Mutating a nanobody against a luciferase-like domain-containing protein

The target was a luciferase-like domain-containing protein from the Terrabacteria group.

Target sequence: MAEPTYPILDPLLHLAYVAAATERLLLATGVLLLPQRNPVVLAKQVASLDVLSGGRFVLGIGVGSVEQEMTAIGVPMAARGARADDYLAAMRALWTGPGPVAHAGRFASFSGVDAHPRPMQKGGPRIVVGGHSPAAFRRAVAHGHGWYGVALDPAAAARCIHGLRRAADEVERPAELGDLEITVTPAERGVLEVGAAPDQPFDKAAVEAFAAAGVDRLVPVMAEITVERPLVSSPSPRAVAERLEALAELVI

Starting nanobody (VHH) sequence: EVQLVESGGGLVQPGGSLRLSCAASGFTLEYYLMSWVRQAPGKGLEWIGRIDDDAKIAYNPSLKSLVTISRDNSKNTLYLQMNSLRAEDTATYYCARSGDGEFFDDDLEFAYWGQGTTVTVSS

Folding the sequences together gives this model.
């Protein structure tokens, strides 16, 4: 875990900056806590980033599990999964139009909203659901194009994939979502560490173990920049983005 | 500080019923995945069931007919109702809570555990 004083950029602002520095890299939040955001405002932010990135944005969502954080922003923990589902439905309606949208959900209600721009990706970006709980697995199966697991080794990824298969027996998955894509950030930095030696950019055996477990995509850990390191040797945000693009072509 | 205190154990005759309680403090129980787990003398941990943050309940299939999990959110308390008890149900019973943001289905690696309450079923 990062120290409380460690600087972490707002994810949408960070990704807008990365979008400008990259051409092929898929850009994803990993993850936004959907109940913490106004869905009408977020829908516009997401559509804007999708346009800015040329259709490369993937919206990673979660619901939050840290009570102190939810309380600090005045959002109820109660029913946070149902709130996320309603918010996502509202956002999808705003992205698809036509014309002014009305939404009468349990947690979000509005009418007469004609949101622009529309996303570049028809119907909005792909949705990836994060979380390691049964509720998160059910949400991913029911609503997501993919699932995202954070800080997993191959054995833990396999357990999550088993949980996702169980969830598929419990909830209906709409056919338009296709096959569920499994994305994981490895627990160990050395599997796909950005800034690793150029001639050994990833641990091939570890990548193969993730693939055998059923993981479709790995997301590397980005290099850290701190005041305690000489900045002369630190990679620029553009150099980091270019290396991630090259690594994306080499893994799963 | 997260604390879990189980109670309601004791000696019960075969065929009897017992309700265990798990009083939670330091967090709002309703918002977390909560589990009951037991350990019979000389045996490993056995998962009994869970209630998650969507209020969905799942049970160990071998115990499903014998137990009922419930909670009272106004008292921040988790319950395990056990019926038709037999000698093999003699165990220490624990409640457990998942860690923040980390939940696994049927995972016995819980971040917080109570001290346990002992149930003895004596013929």
């Amino acid at each position: 875990m990062a120290e409380p004083t460690y600087p972490i950029l707002d994810p949408l602002l960070h990704l807008a900056y990365v979008a400008a520095a990259t051409e092929r890299l898929l850009l994803a939040t990993g993850v936004l806590l959907l109940p913490q955001r106004n869905p009408v405002v977020l829908a516009k932010q997401v559509a804007s980033l999708d346009v800015l990135s040329g259709g490369r944005f993937v919206l990673g969502i979660g619901v939050g599990s840290v009570e102190q954080e939810m309380t600090a922003i005045g959002v109820p923990m109660a029913a946070r999964g149902a709130r996320a589902d309603d918010y996502l439905a509202a956002m999808r309606a705003l992205w698809t139009g036509p014309g002014p949208v009305a939404h009468a959900g349990r947690f979000a209600s509005f009418s007469g909203v004609d949101a622009h721009p529309r996303p570049m990706q028809k119907g909005g970006p792909r949705i990836v659901v994060g979380g390691h709980s049964p509720a998160a697995f059910r949400r991913a199966v029911a609503h997501g194009h993919g699932w995202y697991g954070v800080a997993l080794d191959p054995a833990a990824a396999a357990r999550c994939i088993h949980g996702l298969r169980r969830a598929a027996d419990e909830v209906e998955r709409p056919a338009e979502l296709g096959d569920l894509e499994i994305t994981v950030t490895p627990a160990e930095r050395g599997v796909l560490e950005v800034g690793a030696a150029p001639d050994q950019p990833f641990d091939k055996a570890a990548v193969e173990a993730f693939a055998a477990a059923g993981v479709d995509r790995l997301v590397p850990v980005m290099a850290e920049i701190t005041v305690e390191r000489p900045l002369v040797s630190s990679p620029s945000p553009r150099a980091v983005a270019e290396r991630l693009e090259a690594l994306a072509e080499l893994v799963i | 500080e997260v604390q879990l205190v189980e109670s309601g154990g004791g000696l019960v005759q075969p065929g009897g019923s017992l309700r265990l309680s798990c009083a939670a403090s330091g967090f709002t129980l309703e918002y977390y995945l909560m589990s009951w787990v037991r350990q019979a003398p000389g045996k490993g941990l056995e998962w009994i069931g869970r209630i998650d943050d969507d209020a969905k309940i799942a049970y160990n299939p071998s115990l499903k007919s014998l137990v009922t999990i419930s909670r009272d959110n106004s008292k921040n308390t988790l319950y395990l109702q056990m019926n038709s008890l037999r000698a093999e149900d003699t165990a220490t019973y624990y409640c457990a809570r998942s860690g923040d943001g980390e939940f696994f289905d049927d995972d016995l690696e819980f971040a917080y555990w109570g001290q346990g309450t002992t149930v003895t079923v004596s013929s």

All structures and binding effects here were predicted by computation, and none was measured.

1. The predicted effect of F104Y, in the binder's CDR3, was neutral. Phe104 had rested against target His132 and Cys160. Tyrosine kept Cys160 but exchanged His132 for Arg159, while binder Asp105 lost contact with target Pro134. Either aromatic ring seemed acceptable, and the starting design remained the parent.

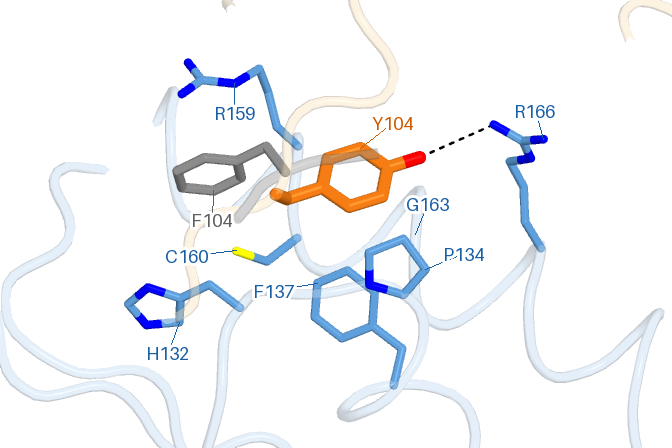
F104Y near target His132, Arg159 and Cys160, with the old side chain in gray, the new one in orange and target residues in blue. Here and below, any dashes link polar atoms that lie close in one sampled model; a bond that most other predictions lack is treated as absent in the text.

2. Y31M, in CDR1, had a negative predicted effect and was discarded. Tyr31 had lain against target Glu67, Met77 and Ala78. Methionine kept the first two, reached Ser65 and made a backbone hydrogen bond to Arg80. Elsewhere, binder Glu30 met target Ala78 and binder Asp54 paired with target Arg139, while binder Phe103 left target Ser133. The flat ring may have fitted this patch better than a flexible chain.

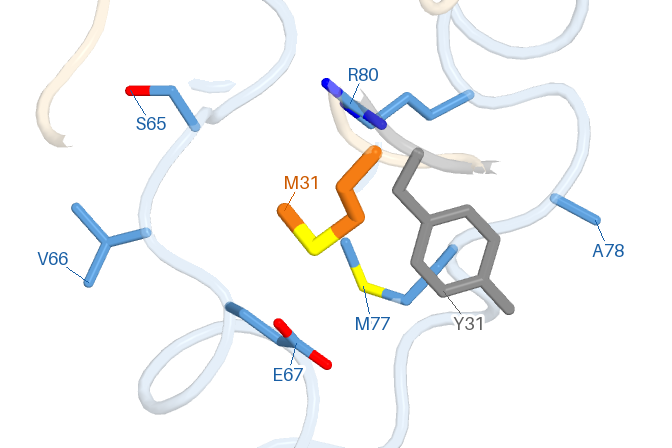
Y31M beside target Ser65, Glu67, Met77, Ala78 and Arg80.

3. For G101Y/D106Y, both in CDR3, the predicted effect was neutral. Gly101's backbone hydrogen bond to target Ser65 disappeared, and Tyr101 only grazed the target. Position 106 traded a salt bridge with target Arg166 for contact with His162, and binder Asp105 left target Pro134. Gains and losses may have cancelled, and the parent stayed.

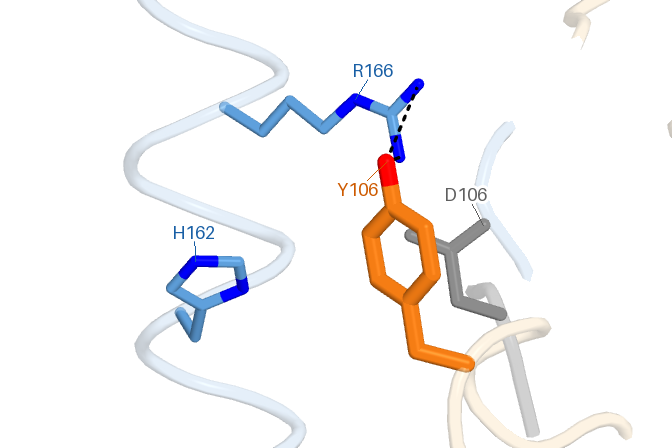
D106Y with target His162 and Arg166.

4. K56D, in CDR2, gave a negative predicted effect and was dropped. Lys56 had lain against target Arg138, so an acid might have seemed a natural partner. However, the mutant could not be placed reliably on the target, leaving no contacts to explain the result.

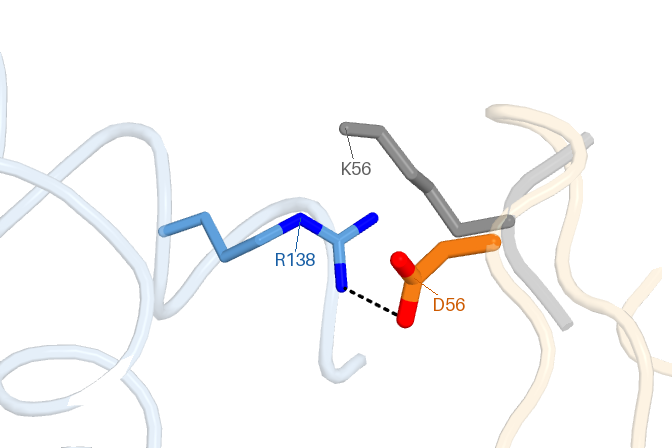
K56D next to target Arg138.

5. The predicted effect of R50K, in CDR2, was strongly negative, so arginine stayed. Arg50 had contacted target Pro134 despite the like charges of Arg138 and Arg166 nearby. With lysine, no dependable binding geometry emerged. Since both residues are positive, arginine's reach or flat guanidinium group probably mattered.

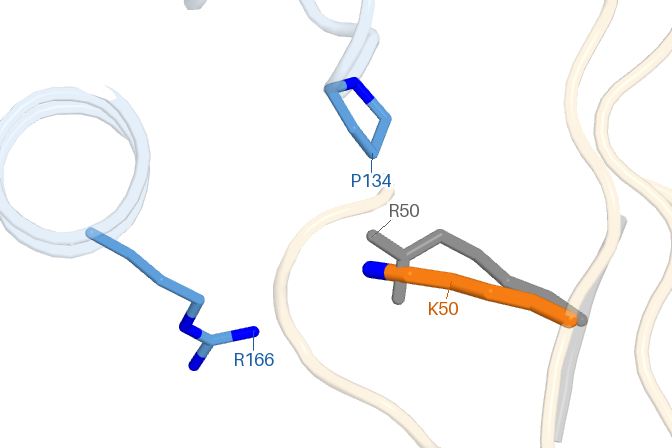
R50K near target Pro134 and Arg166.

6. F27H/D54L changed CDR1 and CDR2, with a negative predicted effect, and was set aside. Phe27 had only brushed target Glu67, whereas Asp54 had touched target Ala135 and formed a salt bridge with Arg138. The mutant's placement was uncertain. Losing the acid was a plausible cause, but neither mutation was tested alone.

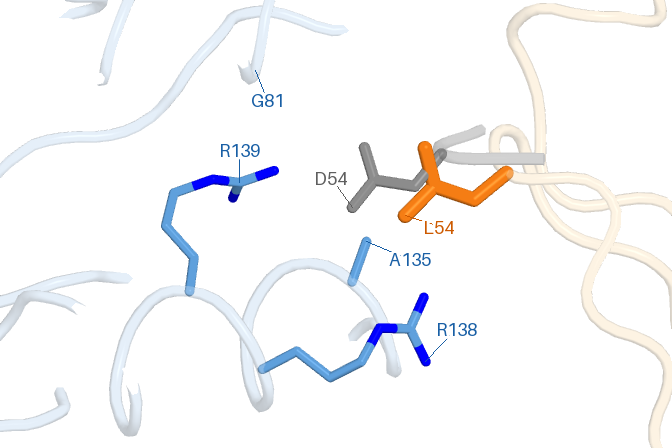
D54L among target Ala135, Arg138 and Arg139.

7. With D52Y, in CDR2, the predicted effect was negative, and the parent was retained. Asp52 had formed a salt bridge with target Arg138, which a bulky, neutral tyrosine could not reproduce. No reliable complex was obtained, so either charge or size could have been responsible.

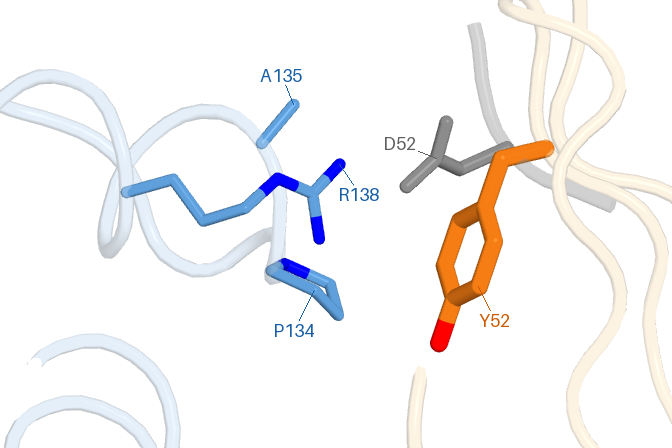
D52Y beside target Pro134, Ala135 and Arg138.

8. F103Y, in CDR3, was neutral in its predicted effect and was not adopted. Both rings leaned against target Ser133, suggesting that the extra hydroxyl was tolerated but added little.

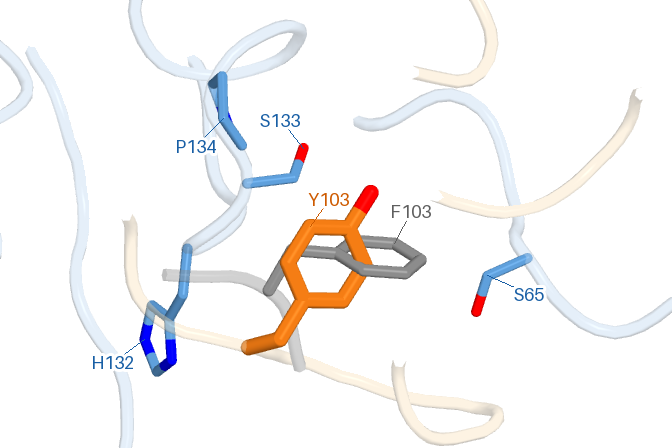
F103Y near target His132, Ser133 and Pro134.

9. D54E, in CDR2, had a positive predicted effect. The side chain kept its contact with target Ala135, but its salt bridge moved from Arg138 to Arg139 on the same helix. The extra methylene may have let it reach an arginine of its own rather than share one with binder Asp52. Although binder Thr28 lost a hydrogen bond to target Glu67, this design became the parent.

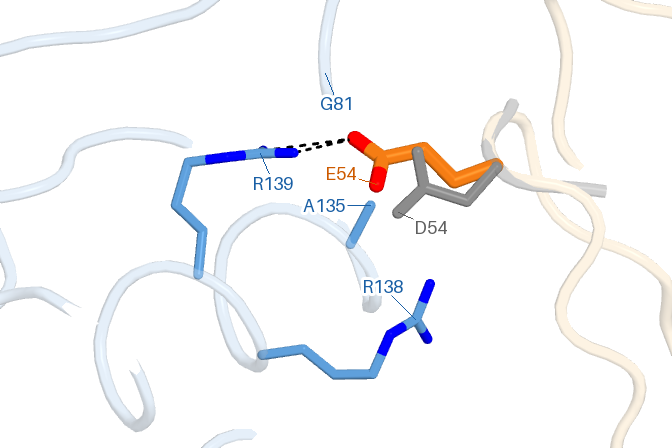
D54E with target Ala135, Arg138 and Arg139.

10. For R50V/E54Q, both in CDR2, the predicted effect was negative, and neither was kept. Arg50 had touched target Pro134, and Glu54 had paired with target Arg139. The nanobody now sat differently, with Val50 against target Val66 and Gln54 hydrogen-bonded to the backbone of target Gly64. Removing both charged side chains may have cost it the anchors for its earlier orientation.

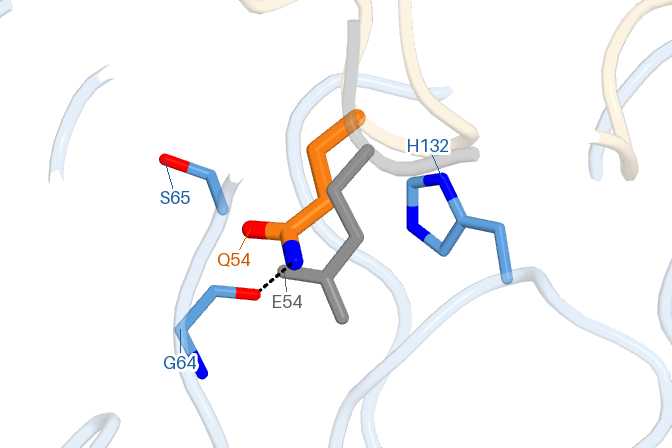
E54Q near target Gly64, Ser65 and His132, with the parent superimposed on the new pose.

11. The CDR3 pair F103N/D106E produced a negative predicted effect and was discarded. Phe103 had covered target Ser133 and Pro134, whereas asparagine scarcely reached His132. Neither acid at position 106 held a stable contact in this comparison, so the lost ring was the likelier cause. New links from binder Thr28 to target Glu67 and from binder Glu54 to target Arg138 did not compensate.

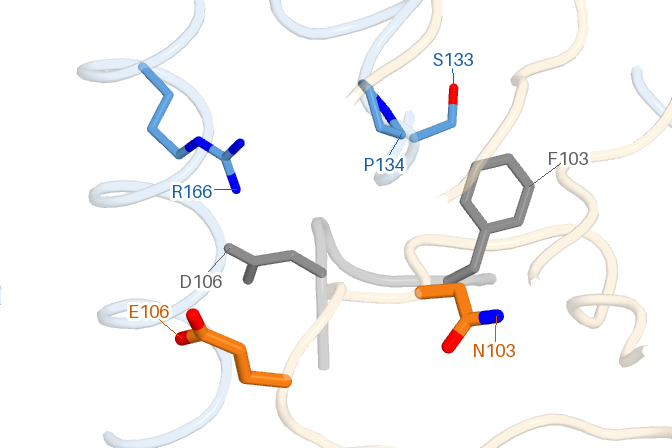
F103N/D106E with target Ser133, Pro134 and Arg166.

12. E54R/D107M, spanning CDR2 and CDR3, had a strongly negative predicted effect and was rejected. Glu54 had paired with target Arg139, while Asp107 had no lasting target partner. No trustworthy complex emerged. Repulsion between binder Arg54 and the target's arginines was a reasonable explanation, although D107M could have contributed.

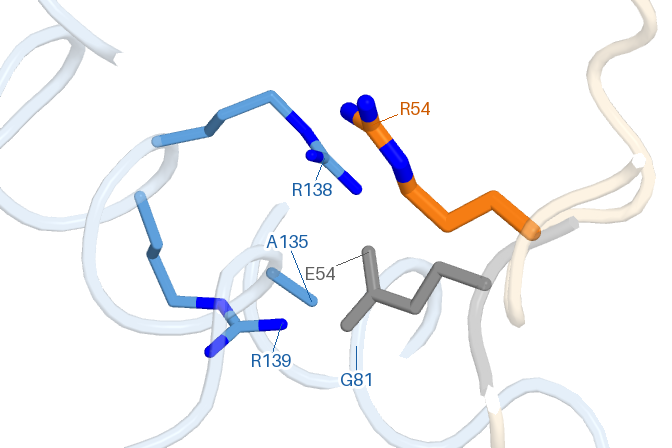
E54R beside target Ala135, Arg138 and Arg139.

13. The predicted effect of K56F, in CDR2, was positive. Lysine had contacted target Arg138, and phenylalanine kept that contact while also reaching Glu170. An aromatic face can lie against arginine without charge repulsion, which may explain the gain. This design, carrying D54E/K56F, became the parent.

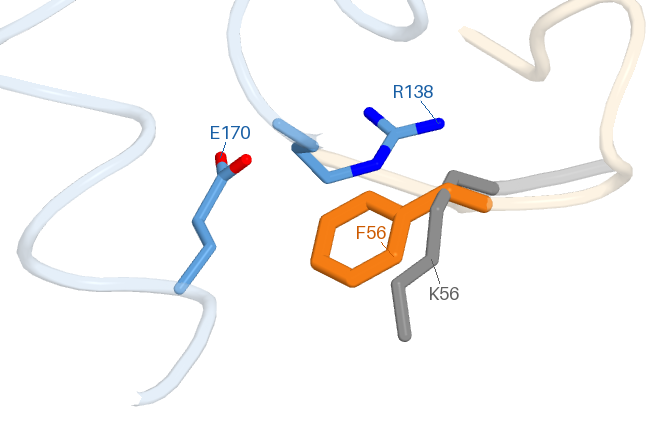
K56F with target Arg138 and Glu170.

14. Y31K/F103T, in CDR1 and CDR3, gave a strongly negative predicted effect and was dropped. Lys31 formed a salt bridge with target Glu67 but gave up tyrosine's packing across Glu67, Met77 and Ala78. Phe103 had only skimmed target His132 in this parent, whereas threonine hydrogen-bonded to that residue's backbone and touched target Phe137. The new contacts apparently could not replace what the rings had provided.

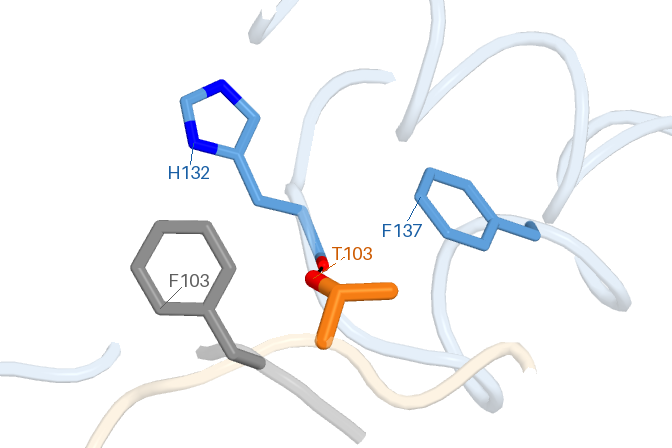
F103T near target His132 and Phe137, with the parent superimposed on the new pose.

15. With D53E/E102D, in CDR2 and CDR3, the predicted effect was positive, and both passed into the new parent. Glu53 preserved the salt bridge to target Arg80 and added packing against it. Glu102 had hardly reached target Ser65, Gly131 and His132, but the shorter Asp102 settled against His132 and hydrogen-bonded to it. Binder Tyr31 also gained a backbone hydrogen bond to target Arg80, and binder Tyr32 a hydrogen bond to target Glu67. With charge unchanged, better-matched lengths probably helped, though neither mutation could be credited alone.

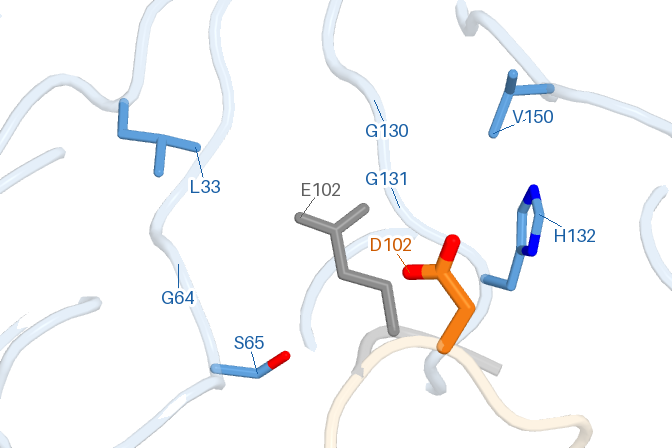
E102D among target Ser65, Gly131 and His132.

16. F56L/D102E, in CDR2 and CDR3, was strongly negative in its predicted effect, so the parent stayed. Leu56 still touched target Arg138 but no longer Glu170, and Glu102 lost the hydrogen bond to target His132, making only glancing contact. Binder Tyr32 also lost its bond to target Glu67, and binder Glu53 its packing against target Arg80, suggesting a wider loosening.

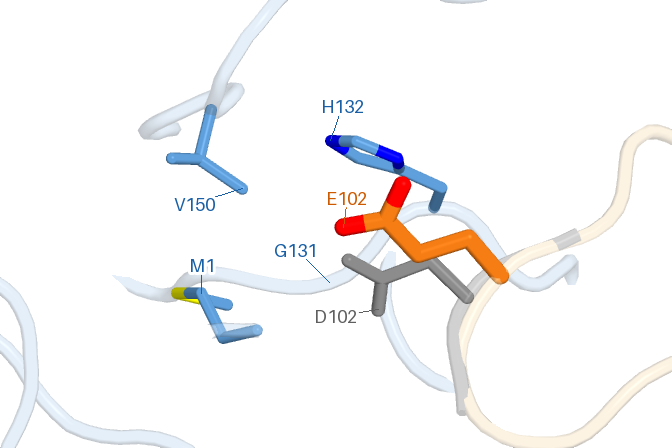
D102E near target Gly131, His132 and Val150.

17. F56K/D102E restored two starting residues, with a negative predicted effect, and was not kept. Lys56 held target Arg138 but lost Glu170. Glu102 lay against target Gly131 and His132 and hydrogen-bonded to the latter's backbone, while binder Tyr32 again lost its bond to target Glu67. This design differed from the previous one only at position 56 and suffered less, so hydrophobicity alone seemed not to explain phenylalanine's advantage.

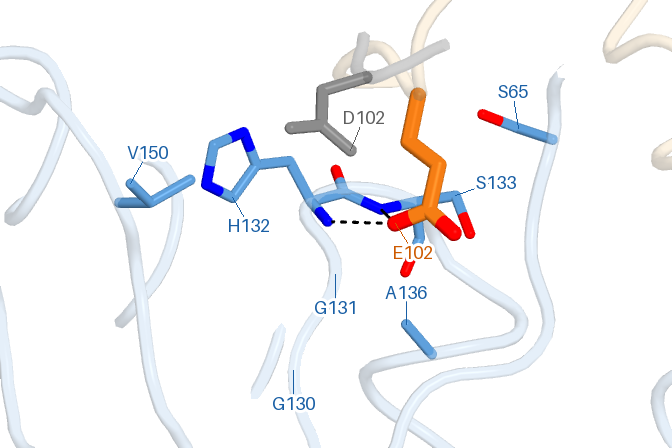
D102E beside target Gly131, His132 and Ser133.

Design 15 was the best overall. It carried D53E/D54E/K56F/E102D, its predicted effect relative to the start was strongly positive, and its interface was modelled with confidence.

Final nanobody sequence: EVQLVESGGGLVQPGGSLRLSCAASGFTLEYYLMSWVRQAPGKGLEWIGRIDEEAFIAYNPSLKSLVTISRDNSKNTLYLQMNSLRAEDTATYYCARSGDGDFFDDDLEFAYWGQGTTVTVSS

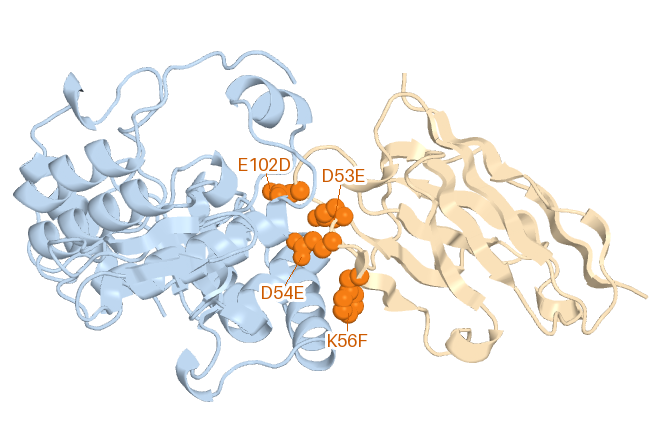
The final complex, with the target in pale blue, the binder in pale orange and the D53E/D54E/K56F/E102D side chains as orange spheres.

Against this arginine-rich site, the predictions favored acids of suitable length. Binder Asp52, Glu53 and Glu54 paired with target Arg138, Arg80 and Arg139, respectively, and binder Asp102 hydrogen-bonded to target His132. Binder Asp105 and Asp106 both paired with target Arg166, although Asp106 appeared replaceable.

The predictions also favored aromatic rings on the binder: Tyr31 against target Glu67, Met77 and Ala78, Phe56 against target Arg138 and Glu170, and phenylalanine or tyrosine at positions 103 and 104. Binder position 50 did best as arginine, which touched target Pro134 and, in the final model, formed a salt bridge with Glu170.

The single changes they disfavored in the binder were methionine at 31, lysine at 50, tyrosine at 52 and aspartate at 56, where leucine also fared worse than lysine. Paired mutations further argued, less directly, against removing the acid at 54 or the ring at 103.